The target was a Fis family transcriptional regulator from Gammaproteobacteria.

Target sequence: MKKTDKKIENAIRIALTEVCDLALDEVPGFKWITHFVNYDAFPGSLIVVCVFATKSDLASALSTHHDDFLRTLITNKLSAANIQCKDSQQYVRFDSEETWEVQRYRLH

Starting nanobody, numbered sequentially rather than by an antibody scheme: QVQLVESGGGLVQPRGSLRLSCAASGFTVSRYPMSWYRQAPGKEREMVSTIYVVNDLTNYSDSVKGRFTISRDNAKNTVYLHMNSLKPEDTAVYYCNAQNAKDTPWGQGTQVTVSS

This is the structural model for those sequences.
């Protein structure tokens, strides 16, 4: 990993830690957040995944539009770290611990 | 004791406007996400809009986006729903509640009736 890639990785981790702390307080059923990135294709390769405890928690969050809030919060925190991603409908994904498969994100 | 009192409903013609108020006592509205819900006769209660603690970020159901605006006045401990371009489909009893607050009882709601 290049020096500049390590710097970007640290900025992403800091921004998403802030998102996680806020989402744990404001979004029922939210558990954790993670990201996947190929720095040779950054920023277009960035994927951010919000993970809920159960499928039911995820369904409830979507029906009450917490996904819109999470997309906005993530975009704002990344932008404050000078990380501009163009389409949060594409780079922000939602999953649950009951459906979690890491291979889903690594190969895509 | 925690109490929520909705007001401001009424009979209004299509394309009209109303402002609903949700006055809270026993807790501070600025510390919790606050939501408006509505329930039409024979239907389940549905979320309409939420205002979040962080940066007063908001969300809206698709049926009301662009027509309704949620806001909060922390000095009055009150949440508002500004409703514009009202349609008969908006006819319902409107309720507010705090998401993630423990044991927040429902208020009586306020009736909004949009004539057809």
């Amino acid at each position: 990993m290049k020096k500049t890639d390590k710097k970007i990785e640290n900025a992403i981790r800091i921004a998403l830690t802030e998102v996680c702390d806020l989402a744990l307080d404001e979004v029922p059923g939210f558990k954790w957040i993670t990201h996947f990135v190929n720095y040779d294709a950054f920023p277009g390769s960035l994927i951010v995944v919000c993970v809920f405890a159960t499928k039911s928690d995820l369904a409830s969050a979507l029906s009450t539009h917490h996904d819109d809030f999470l997309r906005t919060l993530i975009t704002n925190k990344l932008s404050a770290a000078n990380i501009q991603c163009k389409d949060s409908q594409q780079y922000v994904r939602f999953d649950s611990e009951e459906t979690w498969e890491v291979q889903r994100y690594r190969l895509h | 004791q925690v109490q929520l009192v909705e007001s401001g409903g009424g009979l209004v013609q299509p394309r009209g406007s109303l402002r609903l108020s949700c006055a809270a006592s026993g807790f501070t509205v600025s510390r919790y996400p606050m939501s408006w819900y509505r329930q039409a006769p024979g239907k389940e209660r549905e979320m309409v809009s939420t205002i979040y603690v962080v940066n007063d970020l908001t969300n809206y159901s698709d049926s009301v986006k662009g027509r309704f605006t949620i806001s909060r006045d922390n000095a009055k401990n009150t949440v508002y729903l500004h409703m514009n371009s009202l349609k008969p489909e908006d006819t319902a009893v409107y309720y507010c509640n705090a998401q993630n607050a423990k044991d927040t009882p429902w208020g009586q709601g306020t009736q909004v009736t949009v004539s057809s």

All structures and binding outcomes described here were computational predictions, and none was measured experimentally.

## Mutant 1: Arg31 to Ser

The first substitution changed Arg31 to Ser in the nanobody's CDR1, where the arginine had no persistent contact with the target. Predicted affinity was lower, and the starting design remained the parent sequence. The mutant could not be placed reliably on the target. Contacts did not explain the loss, although the arginine's positive charge may have helped from a distance.

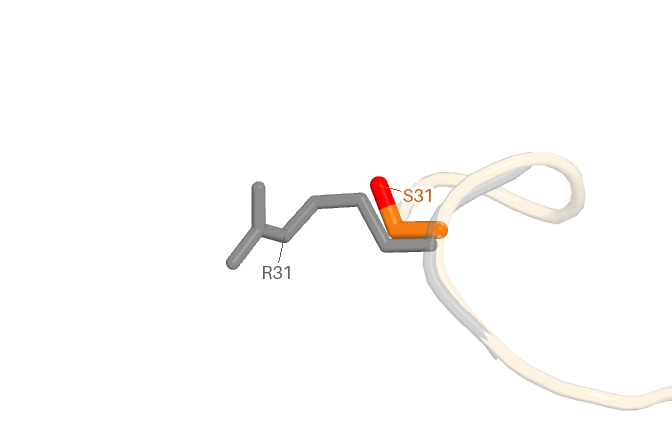
Arg31 to Ser overlaid on the parent pose, with the old side chain gray, the new one orange and no target residue (blue in the close-ups) near enough to draw. Here and below, any dashes link polar atoms that lie close in one sampled model; the text counts only contacts that most of the models share.

## Mutant 2: Asn59 to Gln

In CDR2, Asn59 was lengthened to Gln. The asparagine had hydrogen-bonded to the backbone of target Thr64 and His65 and rested against His65. This mutant scored far below the parent sequence, and no dependable binding mode emerged. Glutamine retains the amide, but its extra methylene probably put that group out of register with the target backbone.

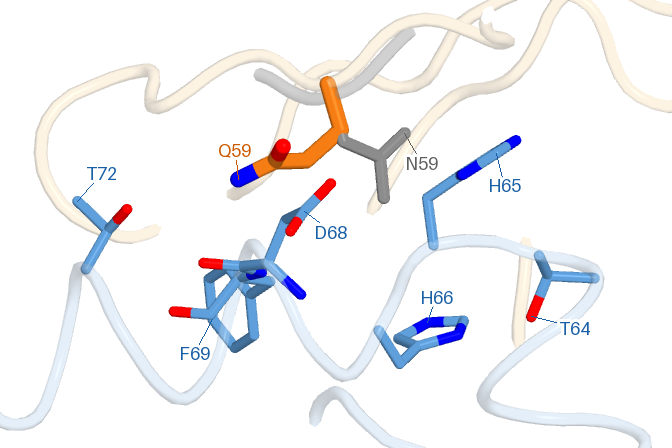
Asn59 to Gln beside target Thr64, His65, His66 and Asp68.

## Mutant 3: Asn59 to Leu

Changing Asn59 to Leu replaced the same backbone-binding amide with a hydrocarbon of similar size. The calculation strongly disfavored it, again leaving the pose uncertain. A leucine side chain cannot form hydrogen bonds, so the two mutants together suggested that this position needed both polarity and a short reach.

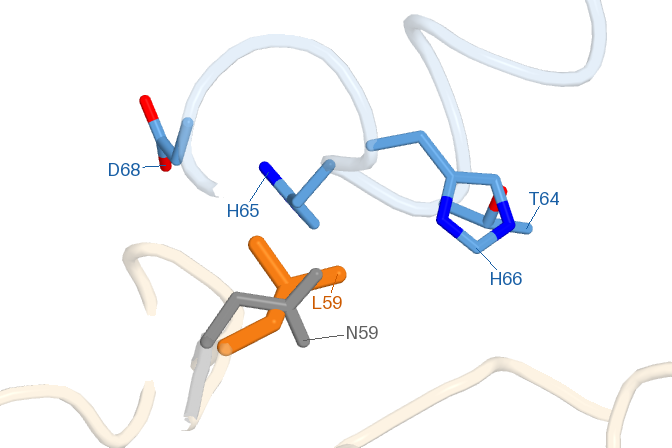
Asn59 to Leu overlaid on the parent pose, near target Thr64, His65, His66 and Asp68.

## Mutant 4: Pro33 to Tyr

Pro33 of CDR1, which lay against Glu26 in a target helix, was changed to Tyr. Predicted affinity was much lower, and the model found no convincing arrangement of the complex. The large ring may have crowded the target, and removing proline may also have loosened the nanobody's backbone.

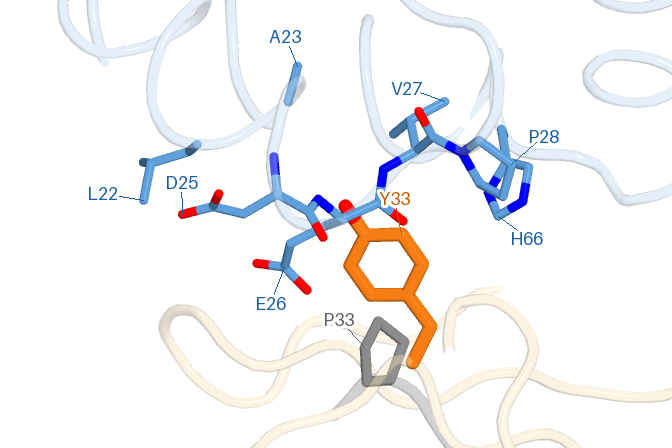
Pro33 to Tyr overlaid on the parent pose, near target Asp25, Glu26, Pro28 and His66.

## Mutant 5: Pro33 to Glu

The substitution of Pro33 to Glu exchanged the compact ring touching target Glu26 for an acidic side chain. It was computed to be highly unfavorable and gave no trustworthy pose. Besides sacrificing proline's shape, it probably brought a negative charge close to the target's acidic Asp25 and Glu26.

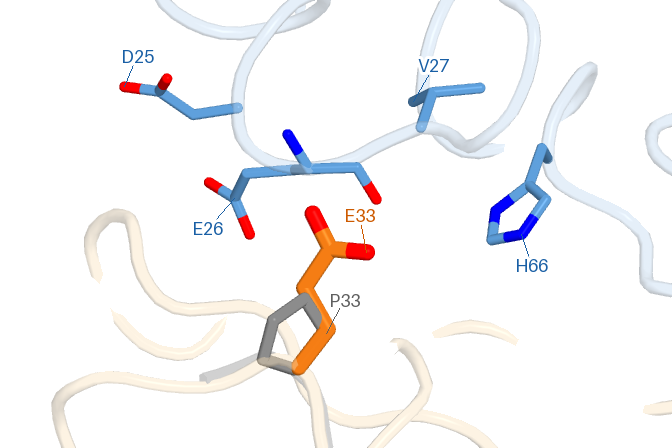
Pro33 to Glu overlaid on the parent pose, near target Asp25, Glu26, Val27 and His66.

## Mutant 6: Leu57 to Met

Leu57 of CDR2, which rested on Phe69 and Thr72 of a target helix, was changed to Met. The mutant scored above the starting design and became the parent sequence. Methionine kept both contacts and also reached target Leu73, while the nanobody's Asn59 lost its bond to the target's Thr64 backbone. A longer, unbranched side chain probably adapted better to this largely hydrophobic surface.

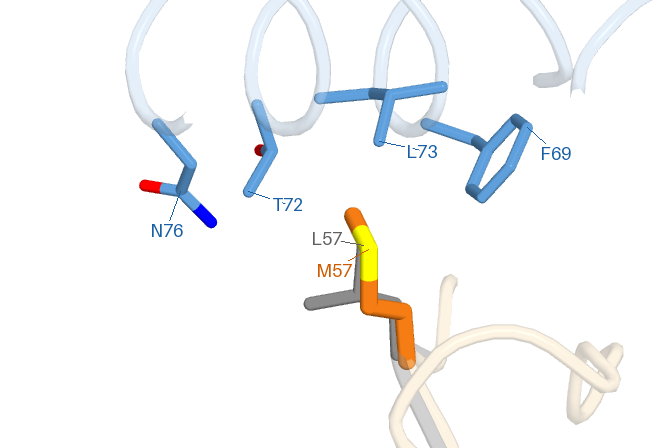
Leu57 to Met with target Phe69, Thr72, Leu73 and Asn76.

## Mutant 7: Val54 to Leu

On the Met57 parent, Val54 of CDR2 was changed to Leu. The valine had nestled against target Leu22, Glu26 and Phe69, and a backbone hydrogen bond linked it to Glu26. Predicted affinity fell sharply. Leucine retained that bond but packed only against Phe69, and the nanobody's Met57 and Gln99 lost their links to target Leu73 and His66, respectively. The site appeared to suit valine's compact, branched shape better than added hydrophobic bulk.

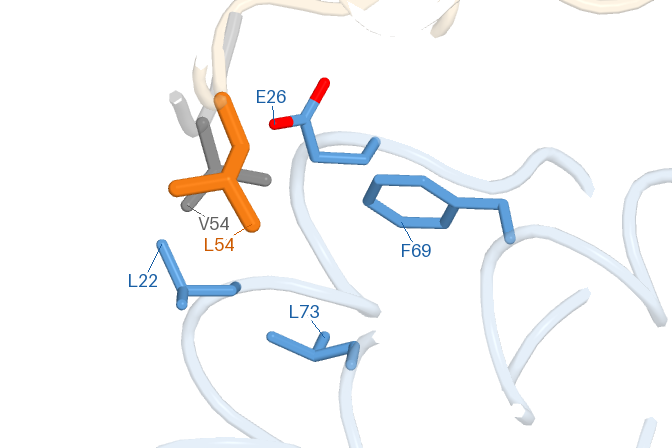
Val54 to Leu among target Leu22, Glu26, Phe69 and Leu73.

## Mutant 8: Ala101 to Lys

Ala101, a CDR3 residue with no lasting target contact, was changed to Lys. The calculation favored this substitution, and it joined Met57 in the parent sequence. Lysine made no lasting contact either, but neighboring Asn100 gained a hydrogen bond to the backbone of target Leu24. Meanwhile, Met57 left target Leu73 and Gln99 lost its bond to target His66. These mixed changes offered no clear explanation, though an adjusted loop or long-range attraction to the target's acidic residues was plausible.

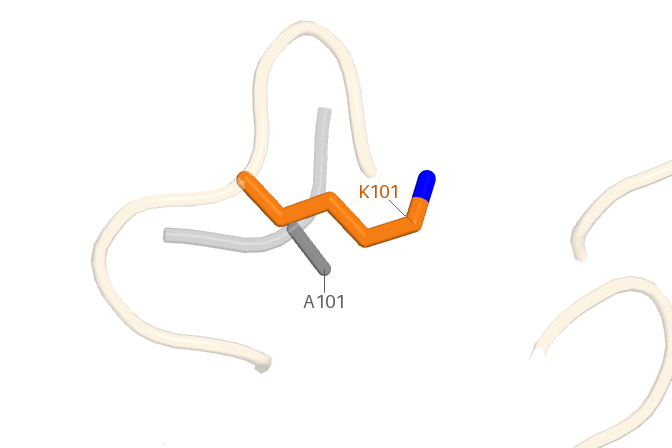
Ala101 to Lys, with no target residue close enough to be drawn.

## Mutant 9: Tyr52 to His

Tyr52 of CDR2 was changed to His. The tyrosine had touched target Glu26, His66 and Phe69 and hydrogen-bonded to His66. The change was computed to be very unfavorable. Histidine still lay against Glu26 and Phe69 and formed a hydrogen bond to Glu26, but it lost His66 altogether. Contacts gained elsewhere, including a bond from nanobody Asp62 to target His65, did not compensate. The smaller ring was probably too short to span the site.

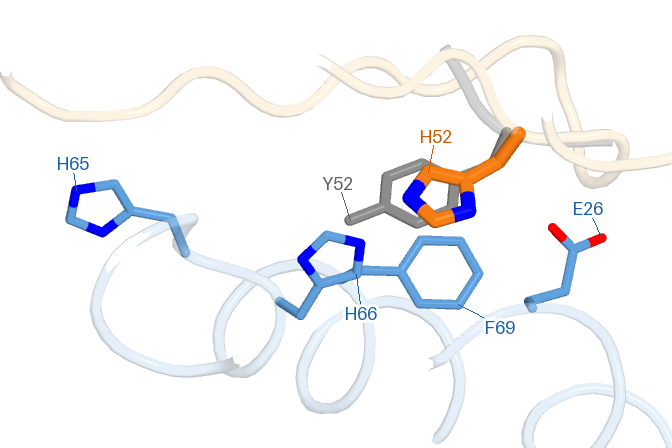
Tyr52 to His with target Glu26, His65, His66 and Phe69.

## Mutant 10: Tyr52 to Trp

Changing Tyr52 to Trp enlarged the ring that lay among target Glu26, His66 and Phe69 and removed its hydroxyl. The mutant scored far below the parent sequence. Tryptophan touched all three residues and target His65 as well, but the hydrogen bond to His66 disappeared and the nanobody shifted. Its Pro33 left target Glu26, its framework Met47 left target Thr64, and its Asn59 traded the target's His65 backbone for Asp68 and Thr72. The larger ring seemed to fit only by displacing its neighbors.

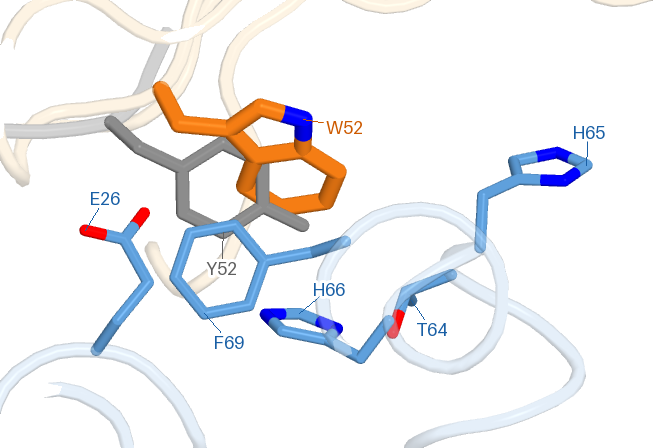
Tyr52 to Trp with target Glu26, Thr64, His65, His66 and Phe69.

## Mutant 11: Val53 to Lys

Val53 of CDR2, which contacted target Glu26 through packing and a backbone hydrogen bond, was changed to Lys. Predicted affinity was higher, and Lys53 was carried forward with Met57 and Lys101. Lysine preserved both interactions and added a salt bridge to target Asp25, although nanobody Asn59 no longer packed against target His65. The gain probably came from a side chain whose hydrocarbon stem could replace valine while its charged tip reached the adjacent acid.

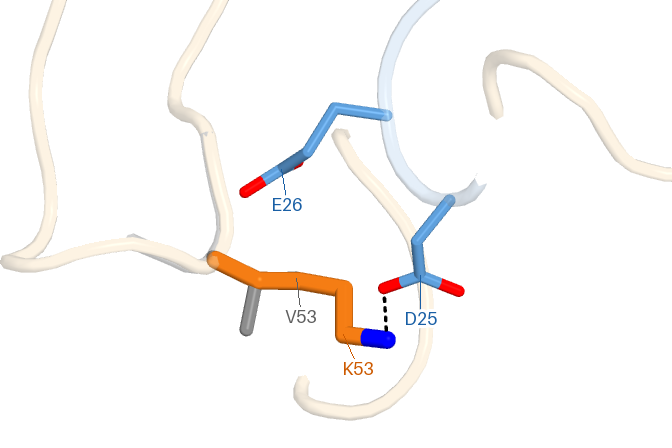
Val53 to Lys beside target Asp25 and Glu26.

## Mutant 12: Pro33 to Phe

In the new parent sequence, Pro33 still rested on target Glu26, and it was now changed to Phe. The calculation disfavored this mutant by a wide margin and could not settle on a pose. Because tyrosine had behaved similarly, aromatic bulk or the loss of proline was a likelier cause than the tyrosine hydroxyl.

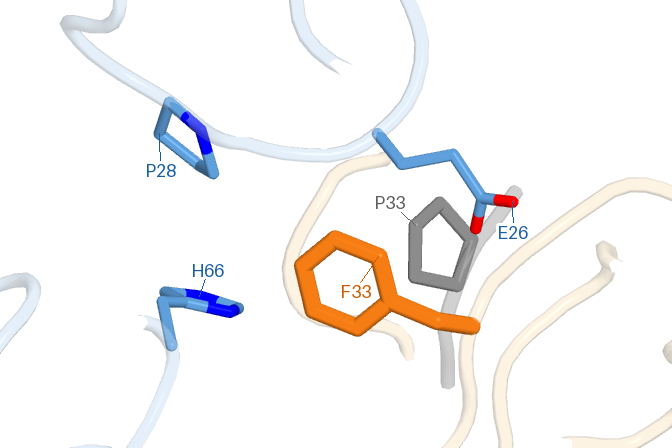
Pro33 to Phe near target Glu26, Pro28 and His66.

## Mutant 13: Pro33 to Arg

The substitution of Pro33 to Arg put a long, basic side chain in place of the ring touching target Glu26. It scored below the parent sequence, with a smaller penalty than the other replacements at this position. Arginine hydrogen-bonded to the backbone of Glu26 and touched target Pro28 and His66, while nanobody Asn100 and Gln99 lost their packing against those two residues. Its charge and flexibility may have softened the cost, but it apparently competed with CDR3 for space.

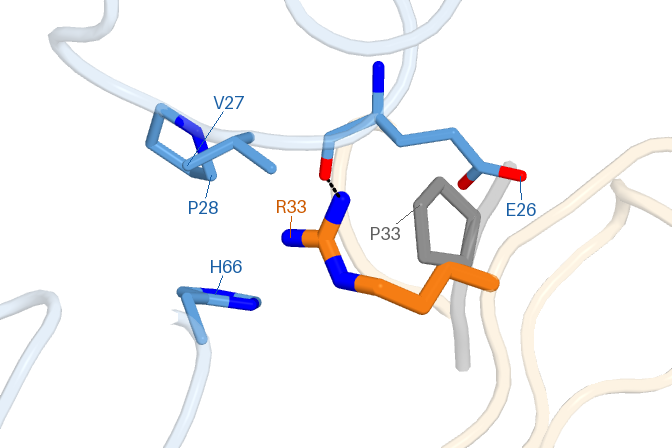
Pro33 to Arg with target Glu26, Val27, Pro28 and His66.

## Mutant 14: Tyr52 to Trp

Tyr52 to Trp was revisited with Lys53 present. The tyrosine had kept its packing against target Glu26, His66 and Phe69 and its hydrogen bond to His66. Once more, predicted affinity was much lower. Tryptophan added target His65 but lacked the hydrogen bond, and nanobody Pro33, Met47 and Asn59 lost the same contacts as before. A new bond from Lys53 to the target's Asp25 backbone did not rescue the mutant, suggesting that the mismatch lay with tryptophan itself.

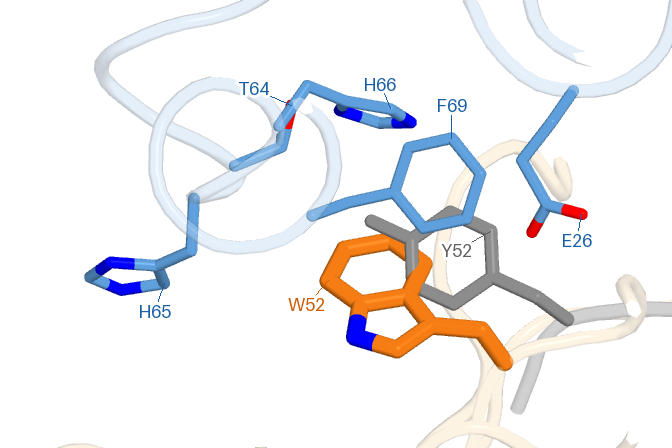
Tyr52 to Trp in the Lys53 background, with target Glu26, Thr64, His65, His66 and Phe69.

## Mutant 15: Gln99 to Val

Gln99 of CDR3 was changed to Val. In the current parent, the glutamine both touched and hydrogen-bonded to target His66. The substitution was computed to be favorable and was retained in the parent sequence. Valine gave up His66 and settled against Pro28 in a target loop, while nanobody Met57 regained target Leu73. A small nonpolar contact with the proline ring was probably worth more than the glutamine's hydrogen bond, which had come and gone in earlier parents.

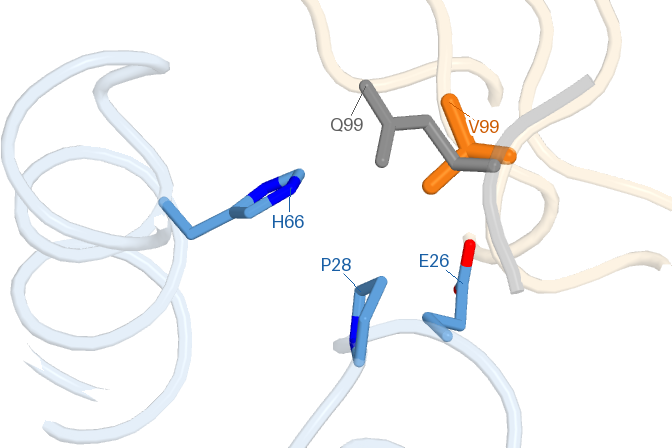
Gln99 to Val near target Glu26, Pro28 and His66.

## Mutant 16: Val54 to Leu

Val54 to Leu was tested again, now with Val99 in place. Here Val54 lay against target Leu22 and Phe69 and made its backbone hydrogen bond to target Glu26. The calculation disfavored the mutant, though less severely than before. Leucine kept Leu22 and the hydrogen bond but lost Phe69, and nanobody Met57 again left target Leu73. In both backgrounds, leucine touched only one of the two hydrophobic residues that valine bridged, which pointed to a poorer shape match.

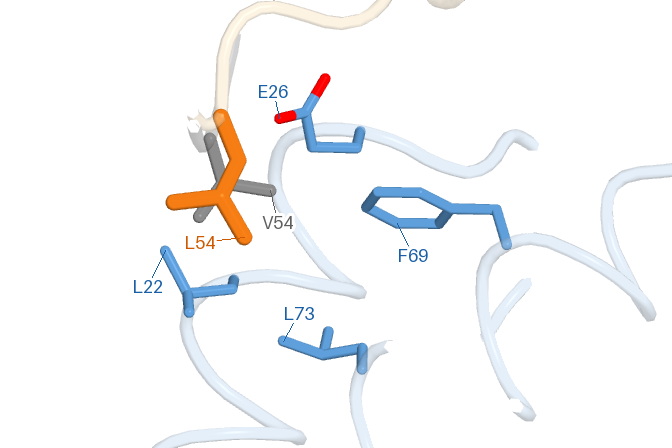
Val54 to Leu in the Val99 background, among target Leu22, Glu26, Phe69 and Leu73.

## Mutant 17: Tyr52 to Arg

Tyr52, still bonded to target His66 and packed among target Glu26, His66 and Phe69, was changed to Arg. The mutant scored far below the parent sequence. Arginine touched Glu26 and Phe69 but formed no salt bridge and lost His66. The pose shifted, and nanobody Lys53 and Val54 lost their packing against target Glu26 and Leu22, respectively. Like histidine and tryptophan, arginine failed to reproduce the hydrogen bond to His66, suggesting that tyrosine's combination of ring and hydroxyl mattered.

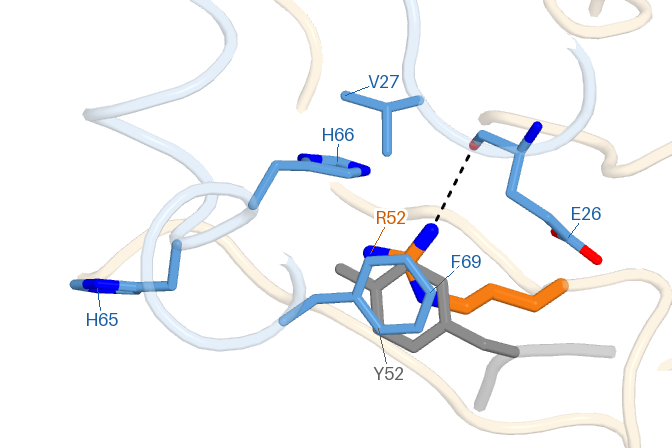
Tyr52 to Arg with target Glu26, Val27, His65, His66 and Phe69.

## What the predictions favored

The best design was mutant 15, which combined Leu57 to Met, Ala101 to Lys, Val53 to Lys and Gln99 to Val. Its predicted affinity was much higher than that of the starting nanobody, and its interface was modelled with confidence.

Its sequence was: QVQLVESGGGLVQPRGSLRLSCAASGFTVSRYPMSWYRQAPGKEREMVSTIYKVNDMTNYSDSVKGRFTISRDNAKNTVYLHMNSLKPEDTAVYYCNAVNKKDTPWGQGTQVTVSS

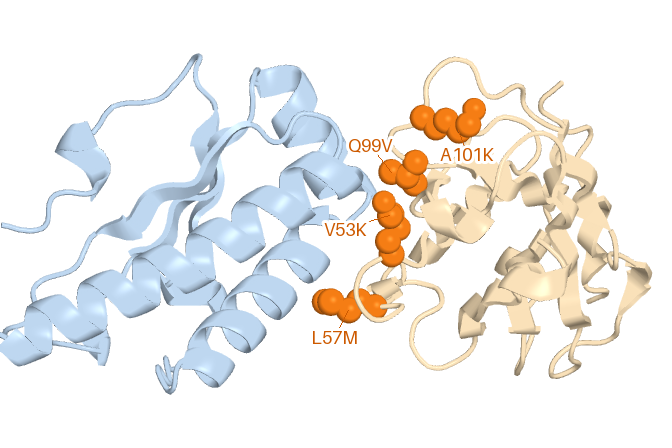
The whole complex, with the target pale blue, the nanobody pale orange and the side chains that differ from the start as orange spheres.

CDR2 carried most of the modelled interface, joining the target's Leu22 to Pro28 stretch with its Thr64 to Leu73 stretch. The predictions favored tyrosine at nanobody position 52, bonded to target His66, and lysine at 53, paired with target Asp25. The target's hydrophobic surface was best served by compact valine at 54, across Leu22 and Phe69, and flexible methionine at 57, along Phe69, Thr72 and Leu73. Position 59 called for asparagine's short amide against the target's His65 backbone.

Around this core, the calculation preferred proline at 33 against target Glu26 and valine at 99 against target Pro28. Positive charge was favored at 31 and 101, although neither made a persistent contact. Nanobody Met47 and Asn100 also contacted the target but were never varied.

The changes to avoid, by these predictions, were larger or acidic residues at 33, leucine at 54, a longer or nonpolar side chain at 59, and replacements at 52 that gave up the hydrogen bond to target His66.